User: The target is the carboxy-terminal processing protease CtpA: MHEQLLTSVLSDLNSSSVDITSSAVISTDGLPIAHLLPDSVDADRVGAMSAALLALGNRTTRELACGELEQVIVKGKTGYTLLIQAGGSNVLCLTAKESAKLGLILLDARRAARSIVDITK

The starting binder is a nanobody, numbered sequentially along its chain: QVQLQESGGGLVQPGGSLRLSCAASGSISSFNLMGWYRQDPGKGRELVALIESDGETNYAGSVKGRFTISRDNAKNTVYLEMSSLKPEDTAVYYCNAKRRLSKSRFESFWGQGTQVTVSS

Structure prediction before any mutation:
Amino acid sequence: MHEQLLTSVLSDLNSSSVDITSSAVISTDGLPIAHLLPDSVDADRVGAMSAALLALGNRTTRELACGELEQVIVKGKTGYTLLIQAGGSNVLCLTAKESAKLGLILLDARRAARSIVDITK
Amino acid sequence: QVQLQESGGGLVQPGGSLRLSCAASGSISSFNLMGWYRQDPGKGRELVALIESDGETNYAGSVKGRFTISRDNAKNTVYLEMSSLKPEDTAVYYCNAKRRLSKSRFESFWGQGTQVTVSS
């Protein structure tokens, strides 16, 4: 059962920066596998939104010849939502505050994504 | 604050065994997850094994079948029994304990680490 290992990875990711507010591991089909999300957030909706963004991102990079999709970044007025590929089967979703230094967040997120691949293969 | 103290590391030959202990300064029954991580110089910490408050265990693939995590609530201690040790298991091993604060947050506590060296 991978859920507890994935939860520990997400916990460590969330602790790596005061600016990371939530995270989840989602299959490319949109199924939430593990998540640390607030009560106000529906994990199934996050899964569905993540799958749709990933699919559109994959289409965009293919159509515009940008190579394989690595990440999707959605910037709102008060924060970010990041989707990071975690192998062929999963995506790491995280949210961060507006004050986040994106380069540092991405470094930590890519490390977490590698751990997710190692756990789920 | 809860303090974690690891012990039991050392030098051992390939194929050998070691038992690591992680003693907590307070009750471990309040922790949702406890576990062991390891770190090679110049690399990030790698999750090795987890034990839940109900005794359920999970292992990284690289140690499954060779390592066993266990807990003794009366002694406030978590153990890692390591057998069939390989040079690749050489690392500093850290104890970690997590307590859930909310659906999106854990409070996390770390030990200072104990060195395990496997060499012929």

Model: All structures and outcomes here are computed predictions, not laboratory measurements.

User: The first variant changes the binder's L to M at position 33, in CDR1, and K to S at position 103, in CDR3. L33 has no steady contact, while K103 forms a salt bridge with target D39. Is predicted binding better, worse or the same?

Model: Better, so this becomes the running best. M33 grazes target Q4, T7 and S8, while S103 hydrogen bonds to target D39 and the backbone of L37 and D39. A short hydroxyl side chain may suit that loop, though either mutation could be responsible.

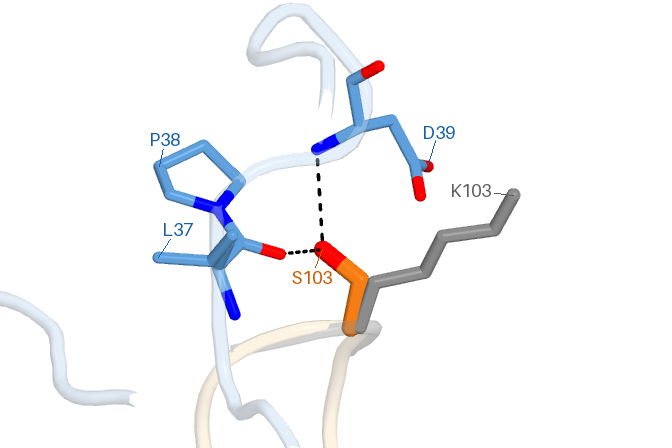
K to S at position 103 beside target L37, P38 and D39, with the old side chain gray, the new orange and target residues blue. These views use one predicted model apiece and draw its polar contacts as dashes; a bond that most other predictions lack is treated as absent in the text.

User: Summarise the consequence of R to E at position 100 with S to Y at position 103. In CDR3, R100 only brushes target L36, and S103 bonds to target L37 and D39.

Model: Greatly reduced predicted binding. The binder has no reliable placement, so there are no new contacts to read. Tyrosine may disrupt the serine's bonds, and the charge reversal may also matter.

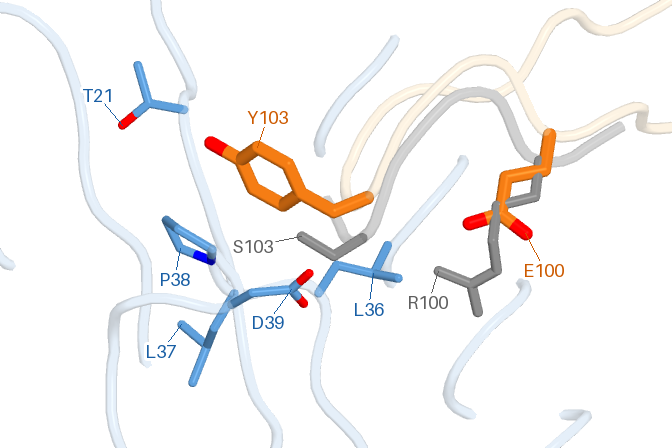
S to Y at position 103 and R to E at position 100, near target L36 to D39.

User: Would the binder do better or worse after L to F at position 50 and F to Y at position 106? L50, in CDR2, rests against target Q4, L5 and S8, and F106, in CDR3, against target T7, S11 and L36.

Model: Far worse, apparently, with no dependable complex predicted. Both side chains grow, which may crowd the target helix.

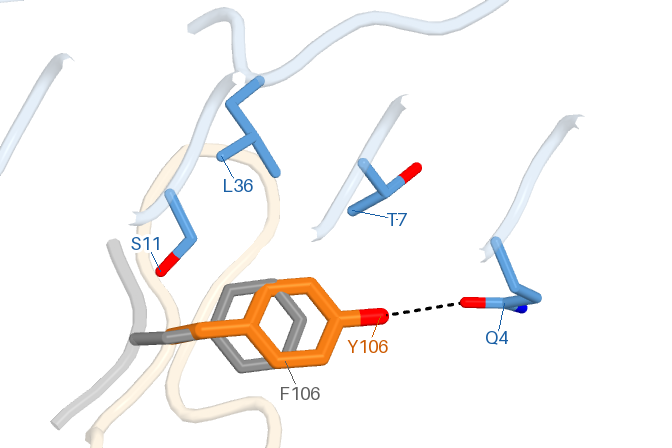
F to Y at position 106, with target Q4, T7, S11 and L36.

User: How does R to Y at position 100 with F to A at position 106 look? R100 skims target L36, while F106 lies against target T7, S11 and L36.

Model: Very poor; predicted binding deteriorates sharply and the pose is uncertain. Losing the ring at 106 plausibly leaves a gap, though its effect is not isolated.

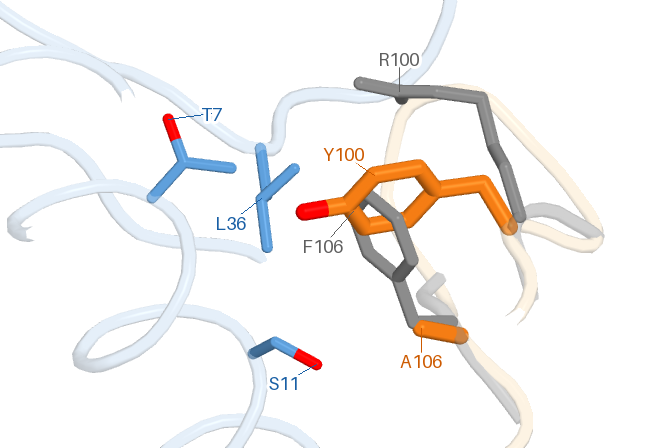
F to A at position 106 and R to Y at position 100, with target T7, S11 and L36.

User: Is S to Y at position 103 alone likely to make the binder stickier? The serine hydrogen bonds to target L37 and D39.

Model: No, it is predicted to be less sticky. Y103 leans on target L37 and P38 without those bonds, and binder S104 loses its packing there, although binder R105 gains a bond to the target's S17 backbone. The bulky ring probably displaces the binder's loop. The drop is larger when E100 is also present, suggesting that mutation does separate harm.

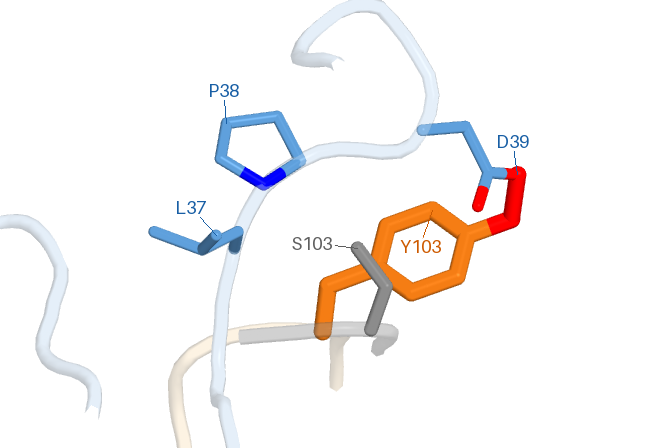
S to Y at position 103, with target L37, P38 and D39.

User: Determine whether binding rises after K to E at position 98 and F to N at position 106. K98, in CDR3, touches target S11 and forms a salt bridge with D12; F106 meets target T7, S11 and L36.

Model: No, predicted binding falls steeply, and no clear pose emerges. Glutamate probably repels target D12, while asparagine offers less packing surface than a ring.

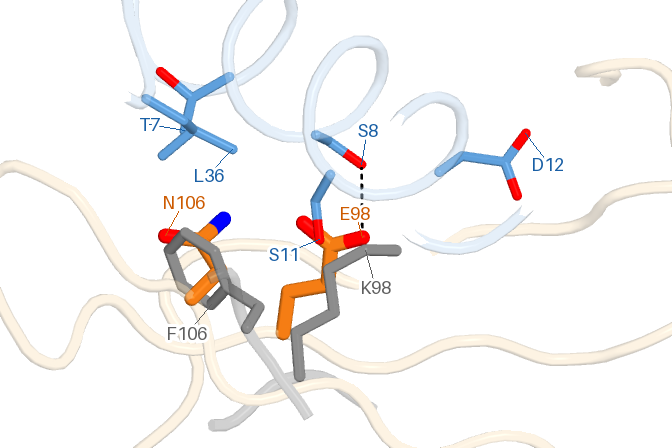
K to E at position 98 and F to N at position 106, with target S11, D12 and L36.

User: Is K to M at position 98 with S to A at position 103 better, worse or the same as the running best? K98 pairs with target D12, and S103 bonds to target L37 and D39.

Model: Much worse in the prediction, with no trustworthy placement. Sizes change little, so losing the charge, the hydroxyl or both is the likely cause.

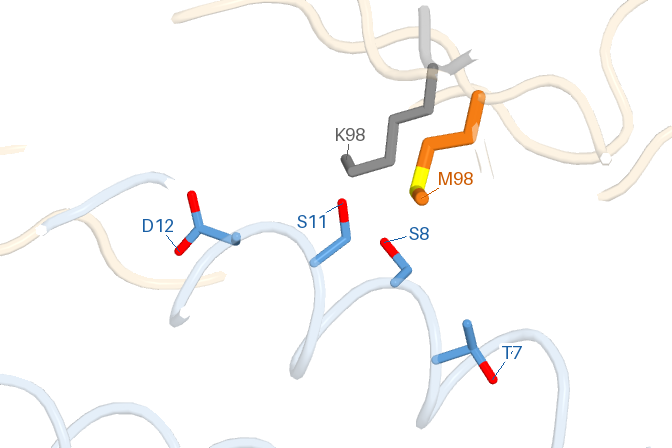
K to M at position 98, with target T7, S8, S11 and D12.

User: Summarise the effect of N to E at position 58 with F to H at position 106. N58, in CDR2, touches target L5, and F106 touches target T7, S11 and L36.

Model: Enhanced predicted binding, and both mutations join the running best. E58 lies against target H2, Q4 and L5 and hydrogen bonds to the L5 backbone. H106 still meets target S11 and L36, and adds a hydrogen bond to S11. Elsewhere, binder E52 gains a bond to target Q4, while binder S103 loses one to the target's D39 side chain.

Glutamate may suit the exposed backbone amides at the start of the target helix, and histidine combines a ring with polarity. Neither can take sole credit.

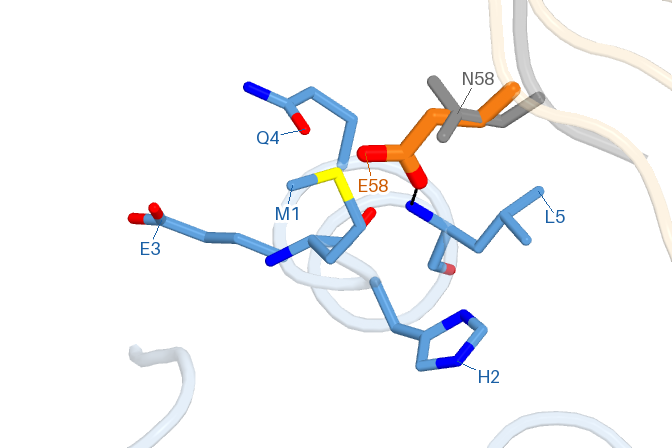
N to E at position 58, with target M1 through L5.

User: Would binding be better or worse after E to F at position 52 and R to Q at position 105? E52, in CDR2, hydrogen bonds to target Q4, and R105, in CDR3, to the target backbone at N14 and I20.

Model: Far worse, according to the prediction, which leaves the complex unresolved. Phenylalanine cannot make glutamate's bond, and glutamine may be too short to replace arginine.

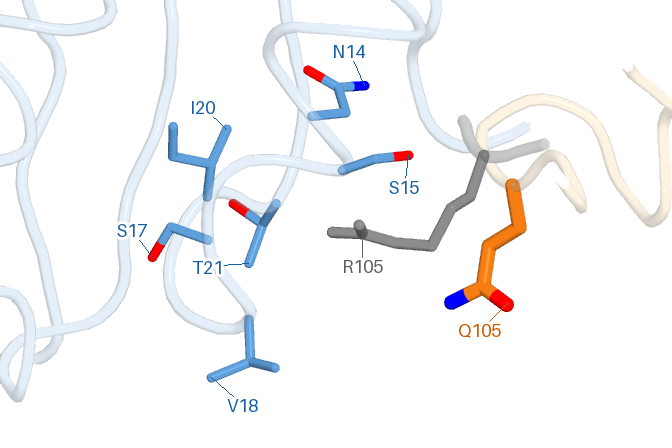
R to Q at position 105, laid onto the running best's pose near target N14 and I20.

User: How does E to K at position 58 with R to I at position 100 look? E58 contacts target H2, Q4 and L5, whereas R100 hardly reaches target L36.

Model: Very poor; modelled binding deteriorates greatly, without a settled pose. A positive charge probably suits the start of a helix badly, though losing R100 may contribute.

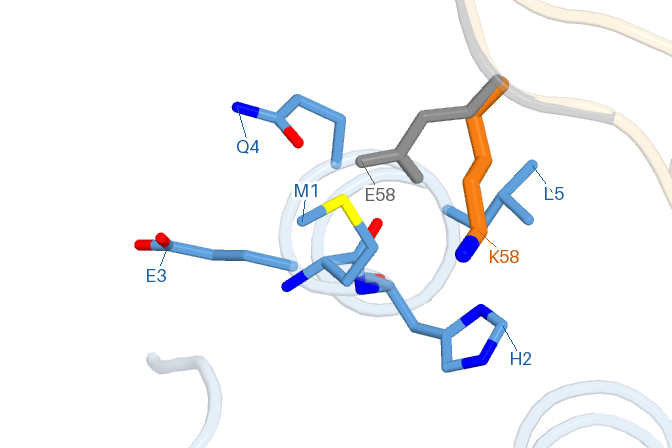
E to K at position 58, overlaid on the running best's pose beside target M1 through L5.

User: Is L to W at position 50 with Y to L at position 59 likely to make the binder stickier? In CDR2, L50 sits against target Q4, L5 and S8, and Y59 grazes target L5.

Model: No, it is expected to be far less sticky. W50 touches target L5 and S8, but not Q4, and L59 still only grazes L5. W50 hydrogen bonds to target S8, while binder K98 trades its bond to S8 for simple packing. The large ring may disturb the fit along the helix, but the mutation at 59 could matter too.

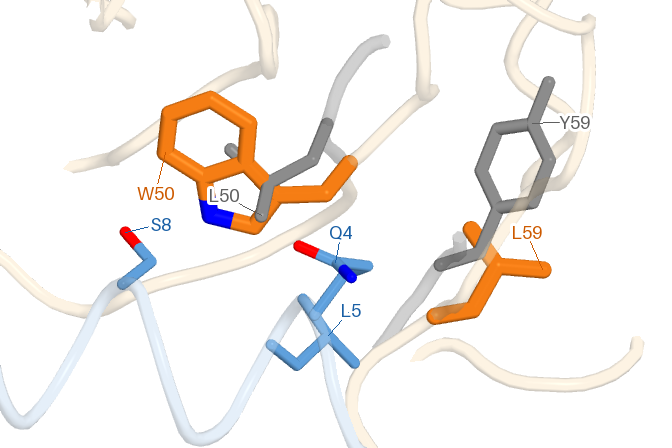
L to W at position 50 and Y to L at position 59, with target Q4, L5 and S8.

User: Determine whether binding rises after L to F at position 50 and S to K at position 104. L50 meets target Q4, L5 and S8; S104, in CDR3, touches target L37 and bonds through its own backbone to target N14.

Model: No, computed binding falls sharply, and the binder cannot be placed reliably. Either larger side chain may lack room.

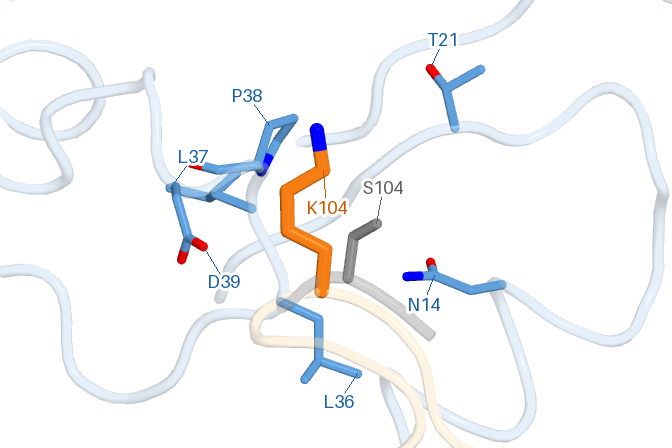
S to K at position 104, laid onto the running best's pose near target N14 and L37.

User: Is E to D at position 56 with R to Q at position 100 better, worse or the same? E56, in CDR2, only brushes target Q4, as R100 does target L36.

Model: Much worse, with no convincing complex predicted. Such faint contacts do not explain the loss.

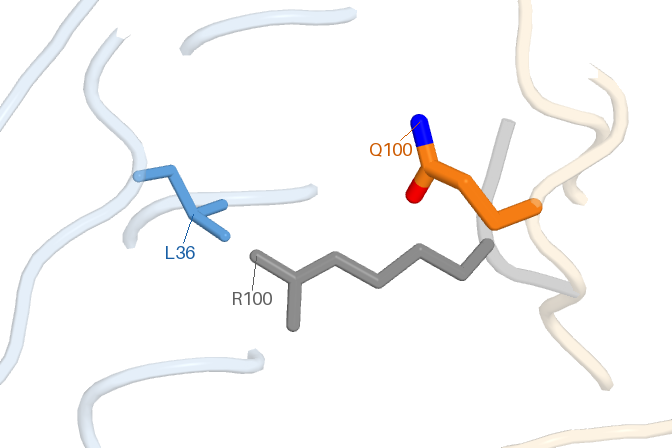
R to Q at position 100, overlaid on the running best's pose beside target L36.

User: Summarise the consequence of L to T at position 50 with S to L at position 103. L50 rests on target Q4, L5 and S8; S103 touches target P38 and bonds to the backbone of L37 and D39.

Model: Greatly reduced predicted binding, with an uncertain pose. Threonine probably covers less of the helix, and leucine lacks serine's hydroxyl.

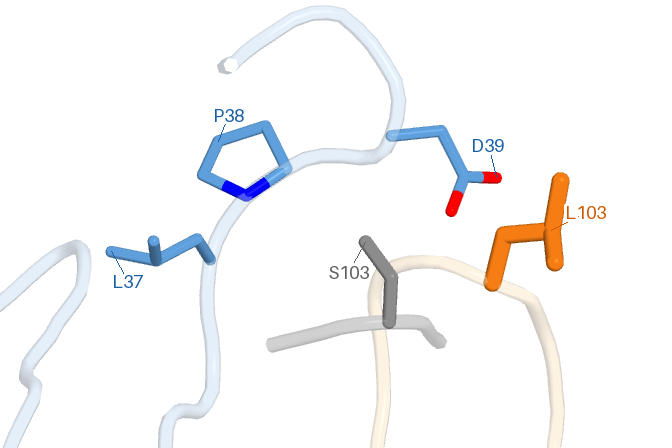
S to L at position 103, laid onto the running best's pose near target L37, P38 and D39.

User: Would the binder do better or worse after H to L at position 106? H106 touches target S11 and L36 and hydrogen bonds to S11.

Model: Worse, the prediction suggests. L106 keeps only target L36, while target S8 loses its packing with binder L47 and L50 and its bond to binder K98. A ring reaching target S11 may help seat the binder along the helix.

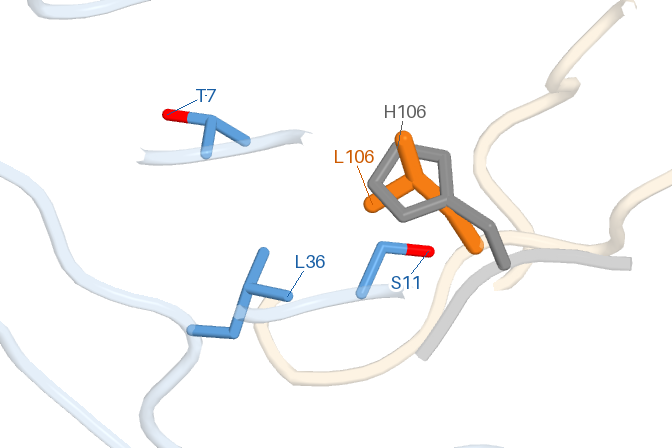
H to L at position 106, with target T7, S11 and L36.

User: How does S to T at position 104 look? S104 touches target L37, and its backbone bonds to target N14.

Model: Promising: predicted binding improves, making this the running best. T104 keeps that bond and nestles against target L36, L37 and P38. Its extra methyl group probably fills a small nonpolar space.

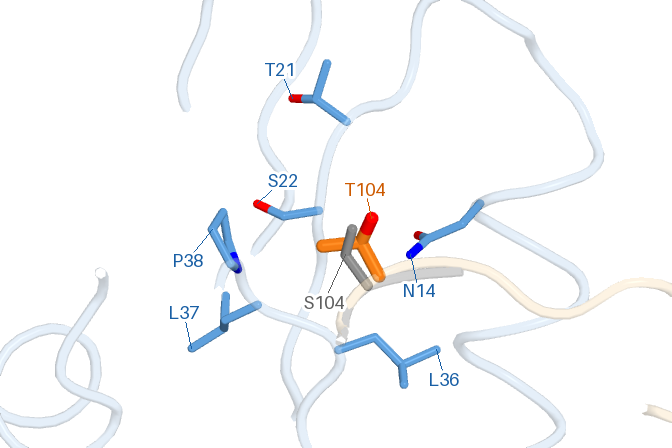
S to T at position 104, with target N14, L36, L37 and P38.

User: Which design is best overall?

Model: The one carrying M33, E58, S103, T104 and H106, predicted to bind far better than the start: QVQLQESGGGLVQPGGSLRLSCAASGSISSFNMMGWYRQDPGKGRELVALIESDGETEYAGSVKGRFTISRDNAKNTVYLEMSSLKPEDTAVYYCNAKRRLSSTRHESFWGQGTQVTVSS

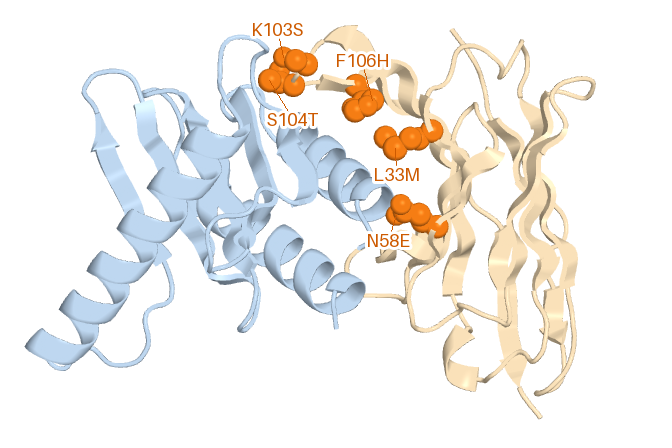
The whole final complex, with the target pale blue, the binder pale orange and side chains that differ from the start as orange spheres.

User: What does this target want from a binder?

Model: Along the target helix from Q4 to D12, the predictions favor moderate nonpolar side chains, binder M33, L47 and L50, among polar partners. Binder E58 meets the start of the helix, E52 bonds to target Q4, Y37 and K98 engage target S8 and D12, and H106 offers target S11 a hydrogen-bonding ring.

At the target loop from L36 to D39, they favor small side chains: serine at binder position 103 for backbone bonds, and threonine at 104 for packing. Binder R105 reaches the target backbone at N14 and I20.

Single mutations argue against tyrosine at binder position 103 and leucine at 106. With less certainty, because the mutations come in pairs, the predictions also disfavor resizing L50, removing the charge of K98, placing lysine at 58 or 104, and replacing E52, R105 or R100, even though R100 scarcely meets the target.